# Mutating a minibinder against a bacterial PTS IIB component

The starting design is a helical, 87-residue minibinder that rests mainly through its first and fourth helices on its target, a bacterial Gat-family PTS system IIB component.

Target: MKRIVVSCGAGIATSTVAIQKLKTAFEKRGVLNQISFTQCTVAELPTKAQGHDLVVTTAQTSYKMDIPVISGLPFITGIGVDKVVDDIVAKLGL

Starting binder: SFESKEEREFARLFREFIEGLEKGDPSSEEAIDNAMLRVYELKERGKVNLLRRVIRRLLPKLSPFEIDDLIYEMAVQGEYVRRKRNQ

A model of the two together, with the target as the first chain:
């Protein structure tokens, strides 16, 4: 089970939309059943990211992360979604 | 085309932002940051309607709600870009 934490500066509604788009993209690739999601605020990110495999966030942050951090802007704009999802799948070893 | 110089200049930056997201590689980082900084600056000056007009035209598939979400997210990131550049 791969664990993704999602955080957006605009809050829970924006991150929920991003998660929905991620779920749809992972389902098309046959990997959704291997992935779980956690939502958090940007302020919670250093704590909530512990124990996760990857971060998707719209926030620029100086937080040191031991795991990959991926921009969430594609999920808001609808641009570059397939490319960023392919990158996430590769980074997770799926 | 856009009616004001300010609109045309933001539109140019926003097209570079779109191209940067399409490429999805580190070479696009400056273009993405520049657009986000400009959104922050324009929003701070009360130019939200300018932002809406340009984004609606360049990303016509976004709903008005999605446009406002994008503006908010880009402005938050743009403020951070400004702070980092001022250090």
């Amino acid at each position: 089970m791969k664990r993704i934490v999602v955080s957006c500066g605009a809050g829970i509604a924006t991150s929920t939309v991003a998660i929905q788009k991620l779920k749809t993209a992972f389902e098309k690739r046959g990997v959704l059943n291997q992935i779980s999601f956690t939502q958090c605020t940007v302020a919670e990110l250093p704590t909530k990211a512990q124990g996760h495999d990857l971060v998707v966030t719209t926030a620029q942050t100086s937080y040191k992360m031991d795991i990959p951090v991926i921009s969430g802007l594609p999920f808001i704009t609808g641009i570059g979604v397939d490319k960023v999802v392919d990158d996430i799948v590769a980074k997770l070893g799926l | 085309s856009f009616e004001s110089k300010e609109e045309r200049e933001f539109a140019r930056l926003f097209r570079e932002f779109i191209e940067g997201l399409e490429k999805g590689d580190p070479s696009s980082e400056e273009a993405i940051d520049n657009a986000m900084l400009r959104v922050y600056e324009l929003k701070e000056r009360g130019k939200v309607n300018l932002l809406r007009r340009v984004i609606r035209r360049l990303l016509p598939k976004l709903s008005p709600f999605e446009i406002d979400d994008l503006i908010y997210e880009m402005a938050v990131q743009g403020e951070y870009v400004r702070r980092k550049r001022n250090q």

Binder F17, I18, L21 and L70 cover a hydrophobic patch formed by target L73, P74, I76, T77 and I79. Binder E73 hydrogen-bonds to the backbone of target G9 and A10, while binder D33, Q77 and Y80 meet the loop around target Q60.

All structures and effects here are computed rather than measured, and come from a model's assessment of the predicted interface. Every mutation is in the binder, and each mutant is compared with its parent, the best design so far.

## 1. Y80→R

Rate Y80→R: does it help, hurt or stay neutral?

Prediction: Neutral, so the parent stays. Tyrosine in helix 4 lies against target Q60, which arginine only grazes. Binder K23 and E73 also lose some contacts, apparently at little cost.

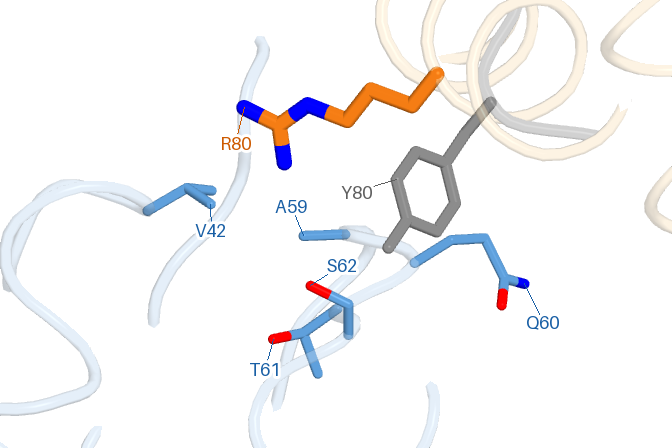
Y80→R near target Q60, T61 and S62, with the old side chain gray, the new one orange and target residues blue. Only one of the repeated predictions is pictured each time, with dashes for its possible hydrogen bonds; the text follows the consensus of the predictions, so the two can differ.

## 2. L70→F

Suppose L70→F were present. Would the design become a poorer binder?

Prediction: Yes, a poorer one, and leucine stays. From helix 4 it nestles against target I76 and T77. The mutant cannot be placed reliably, perhaps because the ring is too bulky for that space.

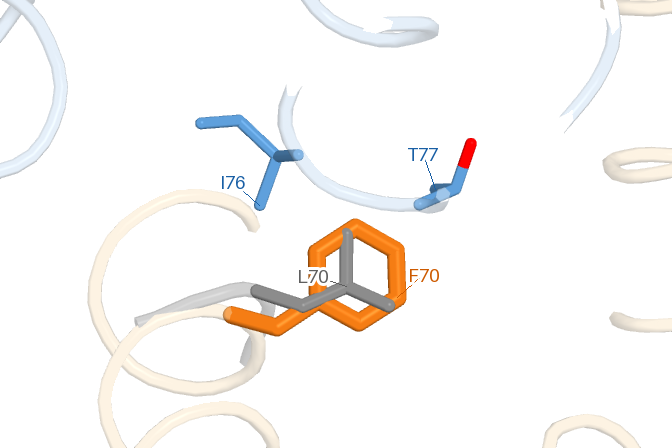
L70→F beside target I76 and T77.

## 3. E29→Q

What effect would you predict for E29→Q on complex formation?

Prediction: Complex formation is favoured, and this mutant becomes the parent. Neither residue at this helix 2 position keeps steady contact with the target, and binder E73 stops resting on target T14. The mutation removes a negative charge, but the contacts do not explain the gain.

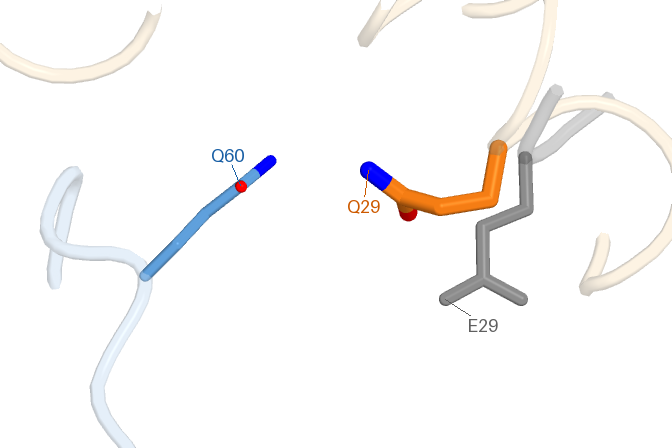
E29→Q with target Q60.

## 4. L21→N

What's the binding outcome of L21→N?

Prediction: A large reduction, so the parent stands. Leucine in helix 1 covers target T77 and I79. With asparagine the binder's placement is uncertain; a polar amide probably makes a poor partner for this greasy surface.

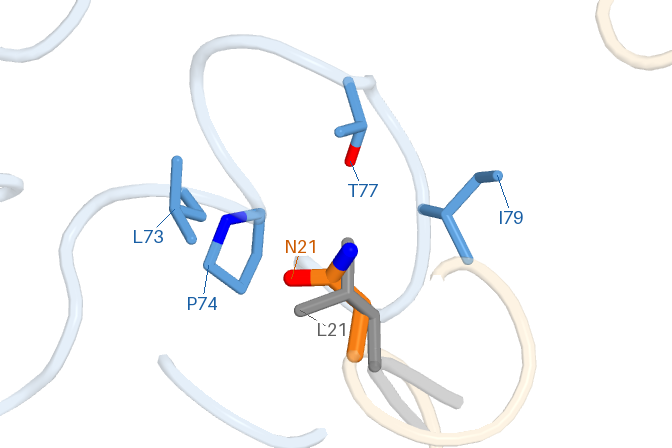
L21→N near target L73, P74, T77 and I79.

## 5. Y80→S

Is Y80→S likely to strengthen binding?

Prediction: No, it is probably neutral, and it is not kept. Serine touches target Q60 as tyrosine does, suggesting that the ring adds little in this parent.

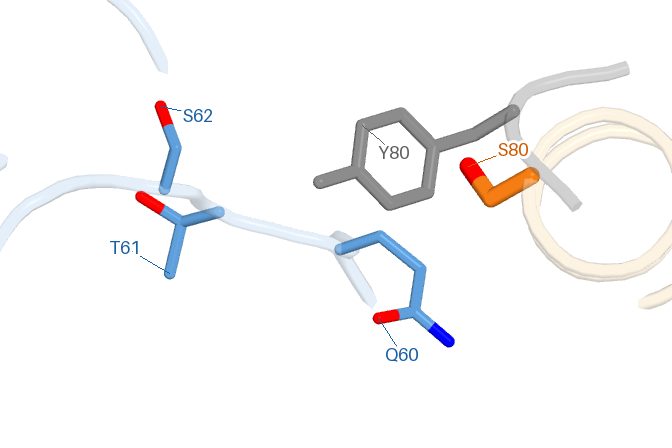
Y80→S near target Q60, T61 and S62.

## 6. I18→D + L21→Q

What does I18→D + L21→Q do to binding?

Prediction: It greatly impairs binding, and both mutations are dropped. In the parent, both helix 1 residues touch target I79, and binder L21 also reaches target T77. The mutant has no dependable placement. Lost hydrophobic cover is a likely cause, though the two effects cannot be separated.

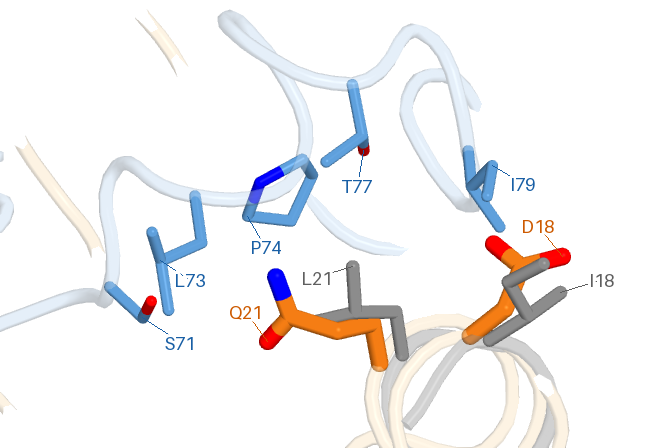
I18→D + L21→Q, laid onto the parent's pose, near target L73, T77 and I79.

## 7. D69→I

Rate D69→I: does it help, hurt or stay neutral?

Prediction: It helps greatly, giving a new parent. Aspartate in helix 4 touches target A10 and hydrogen-bonds to target T14, whereas isoleucine lies against target A13 and T14. Their methyl groups plausibly suit a hydrocarbon better than a charge that must shed water. Elsewhere, binder L21 and M36 gain contact with target L73, and binder E66 forms a salt bridge with target K21.

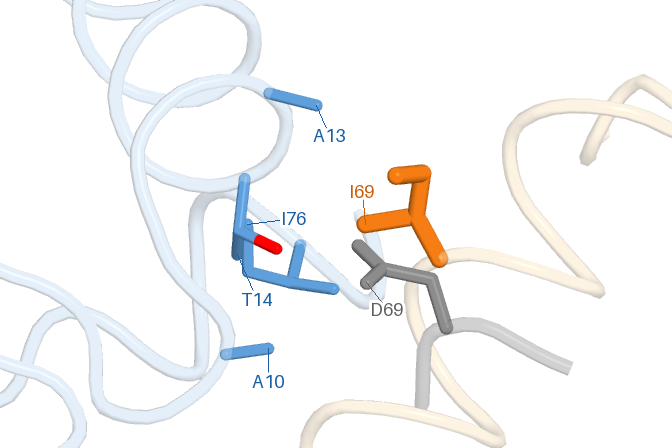
D69→I near target A10, A13, T14 and I76.

## 8. E22→F

Suppose E22→F were present. Would the design become a poorer binder?

Prediction: Yes, a poorer one, so glutamate stays. Both side chains reach from helix 1 to target I79, leaving the loss unexplained by contacts. A hydrophobic neighbour does not always call for a more hydrophobic residue.

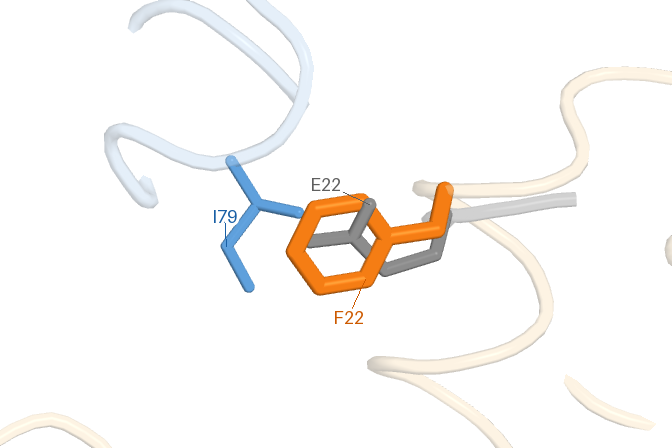
E22→F beside target I79.

## 9. M36→Q + Q77→N

How would M36→Q + Q77→N affect complex formation?

Prediction: Complex formation is favoured, and both mutations carry forward. In helix 2, position 36 trades contact with target L73 for a hydrogen bond to target Q60. In helix 4, the shorter N77 keeps glutamine's contact with target A59 and its bond to the backbone of target Q60, and also bonds to the backbone of target T58.

Nearby contacts shift too: binder Y80 reaches target T61, while binder L21 leaves target L73. A better polar fit to the loop may explain the gain, but neither mutation can be credited alone.

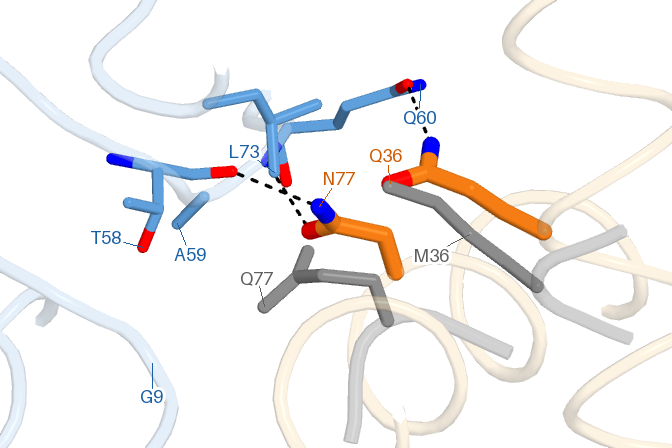
M36→Q + Q77→N near target T58, A59, Q60 and L73.

## 10. Y80→L

What's the binding outcome of Y80→L?

Prediction: A reduction, and tyrosine is retained. In this parent it lies along target Q60 and T61 and hydrogen-bonds to the backbone of target S62. Leucine only brushes target Q60, and binder Q36 loses its bond to that residue. Tyrosine's wider role may be why replacing it now has a cost, unlike in mutants 1 and 5.

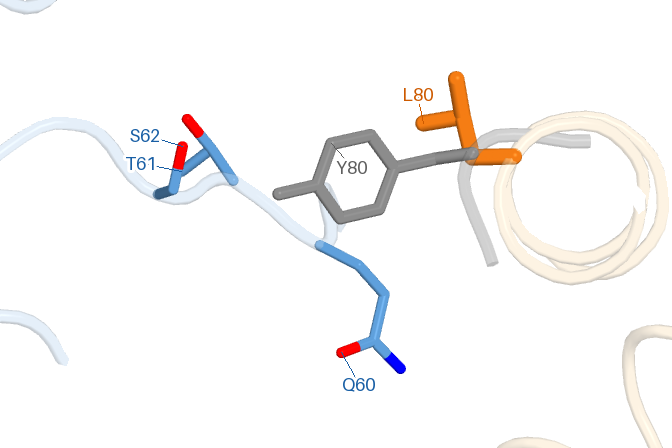
Y80→L near target Q60, T61 and S62.

## 11. N77→W

Is N77→W likely to strengthen binding?

Prediction: No, it probably weakens it sharply, so the parent stays. Tryptophan still touches target A59 and Q60 but lacks asparagine's bonds to the loop backbone. Binder D33 and Q36 also lose their bonds to target Q60, suggesting that the large ring disrupts the surrounding polar network.

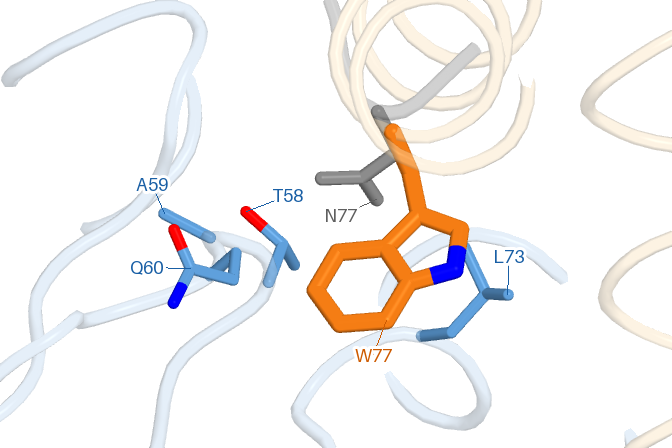
N77→W near target T58, A59 and Q60.

## 12. L59→V + N77→F

What does L59→V + N77→F do to binding?

Prediction: It severely impairs binding, and neither mutation is kept. Valine, in a binder loop, preserves leucine's contact with target I79. Phenylalanine rests on target A59 and Q60 without the backbone bonds, and binder D33, Q36 and Y80 lose hydrogen bonds too. The resemblance to mutant 11 points toward position 77, although valine may contribute.

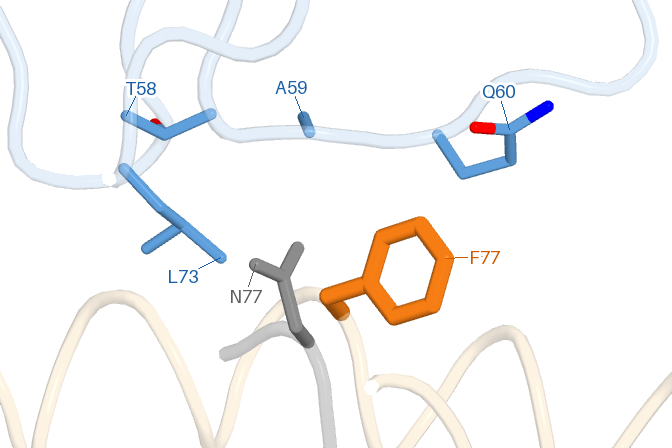
N77→F near target T58, A59 and Q60.

## 13. Y72→D

Rate Y72→D: does it help, hurt or stay neutral?

Prediction: It helps, and the mutant becomes the parent. Tyrosine in helix 4 leans on target A10, which aspartate scarcely reaches. Binder V76 gains contact with that alanine, while binder E73 loses a hydrogen bond to target T14. Removing the ring may let the helix settle better against the loop.

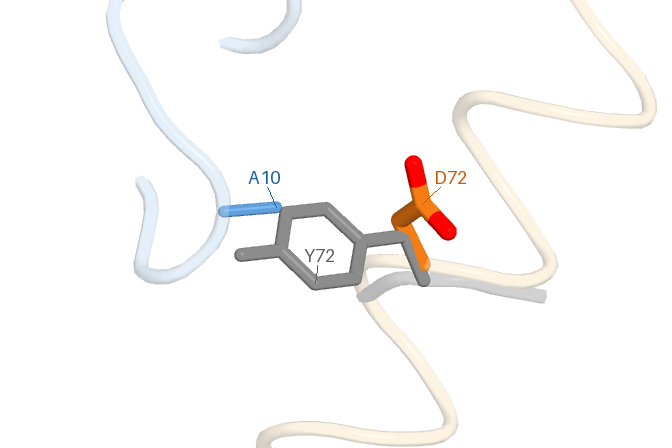
Y72→D beside target A10.

## 14. I18→Y

Suppose I18→Y were present. Would the design become a poorer binder?

Prediction: No, about as good as before, and the parent is unchanged. Both residues rest on target I79, so an aromatic ring seems an adequate substitute for the branched hydrocarbon.

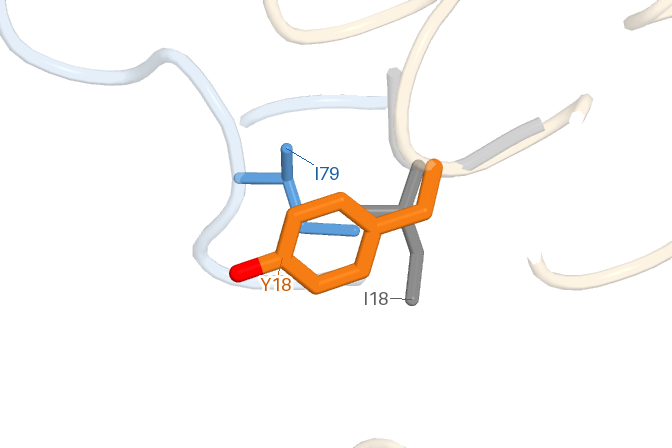
I18→Y beside target I79.

## 15. Q29→L + Q36→H

What effect would you predict for Q29→L + Q36→H on complex formation?

Prediction: Complex formation is disfavoured, so both glutamines stay. Binder Q29 only skims target Q60, and leucine makes no lasting contact. Histidine replaces the hydrogen bond from binder Q36 to target Q60 with faint contacts to target Q60 and L73. That lost bond is a plausible cause, but neither mutation is tested alone.

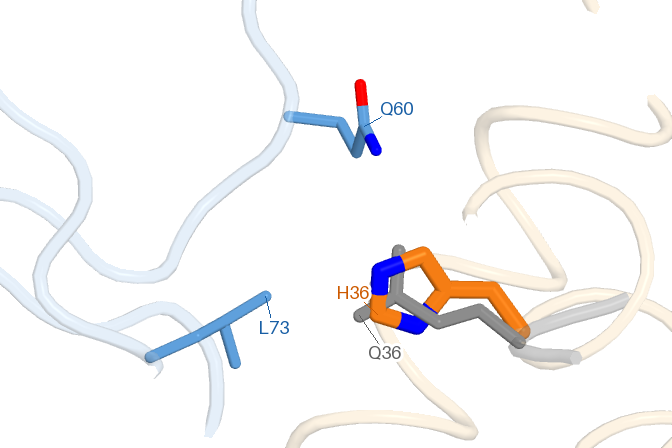
Q36→H near target Q60 and L73.

## 16. N77→D + Y80→Q

What's the binding outcome of N77→D + Y80→Q?

Prediction: A large reduction, and the parent stands. Aspartate keeps the bond to the backbone of target Q60 but loses that to target T58, possibly because it lacks asparagine's hydrogen-bond donor. Glutamine gives up tyrosine's hold on target Q60, T61 and S62. Either mutation, or both, could be responsible.

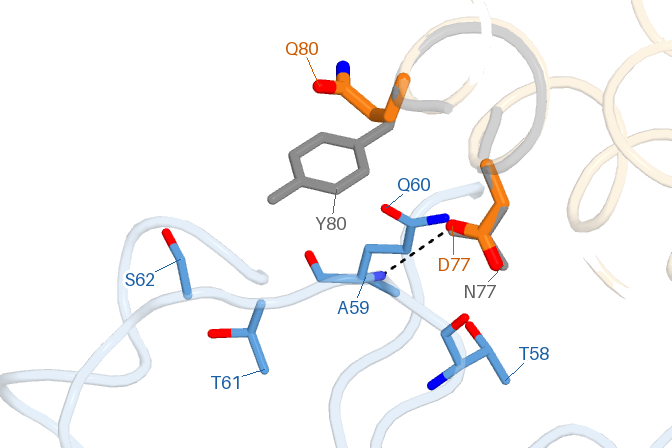
N77→D + Y80→Q along the target loop from T58 to S62.

## The best design and what the target wants

Mutant 13 is the best overall. It carries E29→Q + M36→Q + D69→I + Y72→D + Q77→N, has a confidently modelled interface, and is predicted to bind far better than the start.

Final binder: SFESKEEREFARLFREFIEGLEKGDPSSQEAIDNAQLRVYELKERGKVNLLRRVIRRLLPKLSPFEIDILIDEMAVNGEYVRRKRNQ

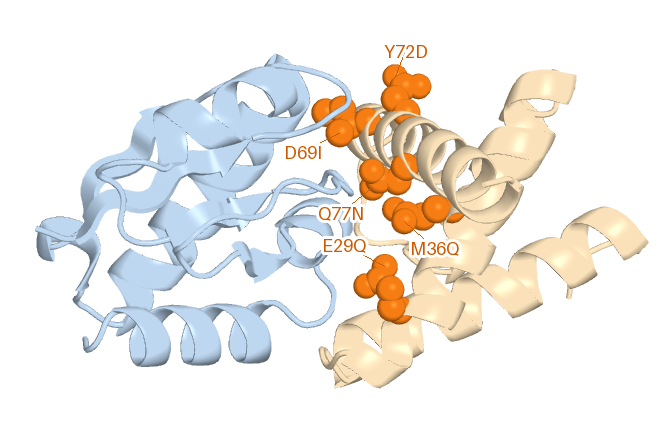
The final complex, with the target pale blue, the binder pale orange and side chains that differ from the start as orange spheres.

Over the patch around target I76, T77 and I79, the predictions favour well-fitting hydrophobic side chains: leucine at binder positions 21 and 70, and isoleucine or tyrosine at 18. Beside target T14, they prefer isoleucine to aspartate at binder position 69. Near target A10, they prefer aspartate to tyrosine at binder position 72. Binder E73 bonds to the target backbone there, though no mutant tests it.

Along the target loop from T58 to S62, the predictions favour hydrogen-bonding partners: binder Q36 and N77 together, with Y80 once that pair is present. They argue against polar amides at binder position 21, phenylalanine at 22 or 70, and bulky rings at 77.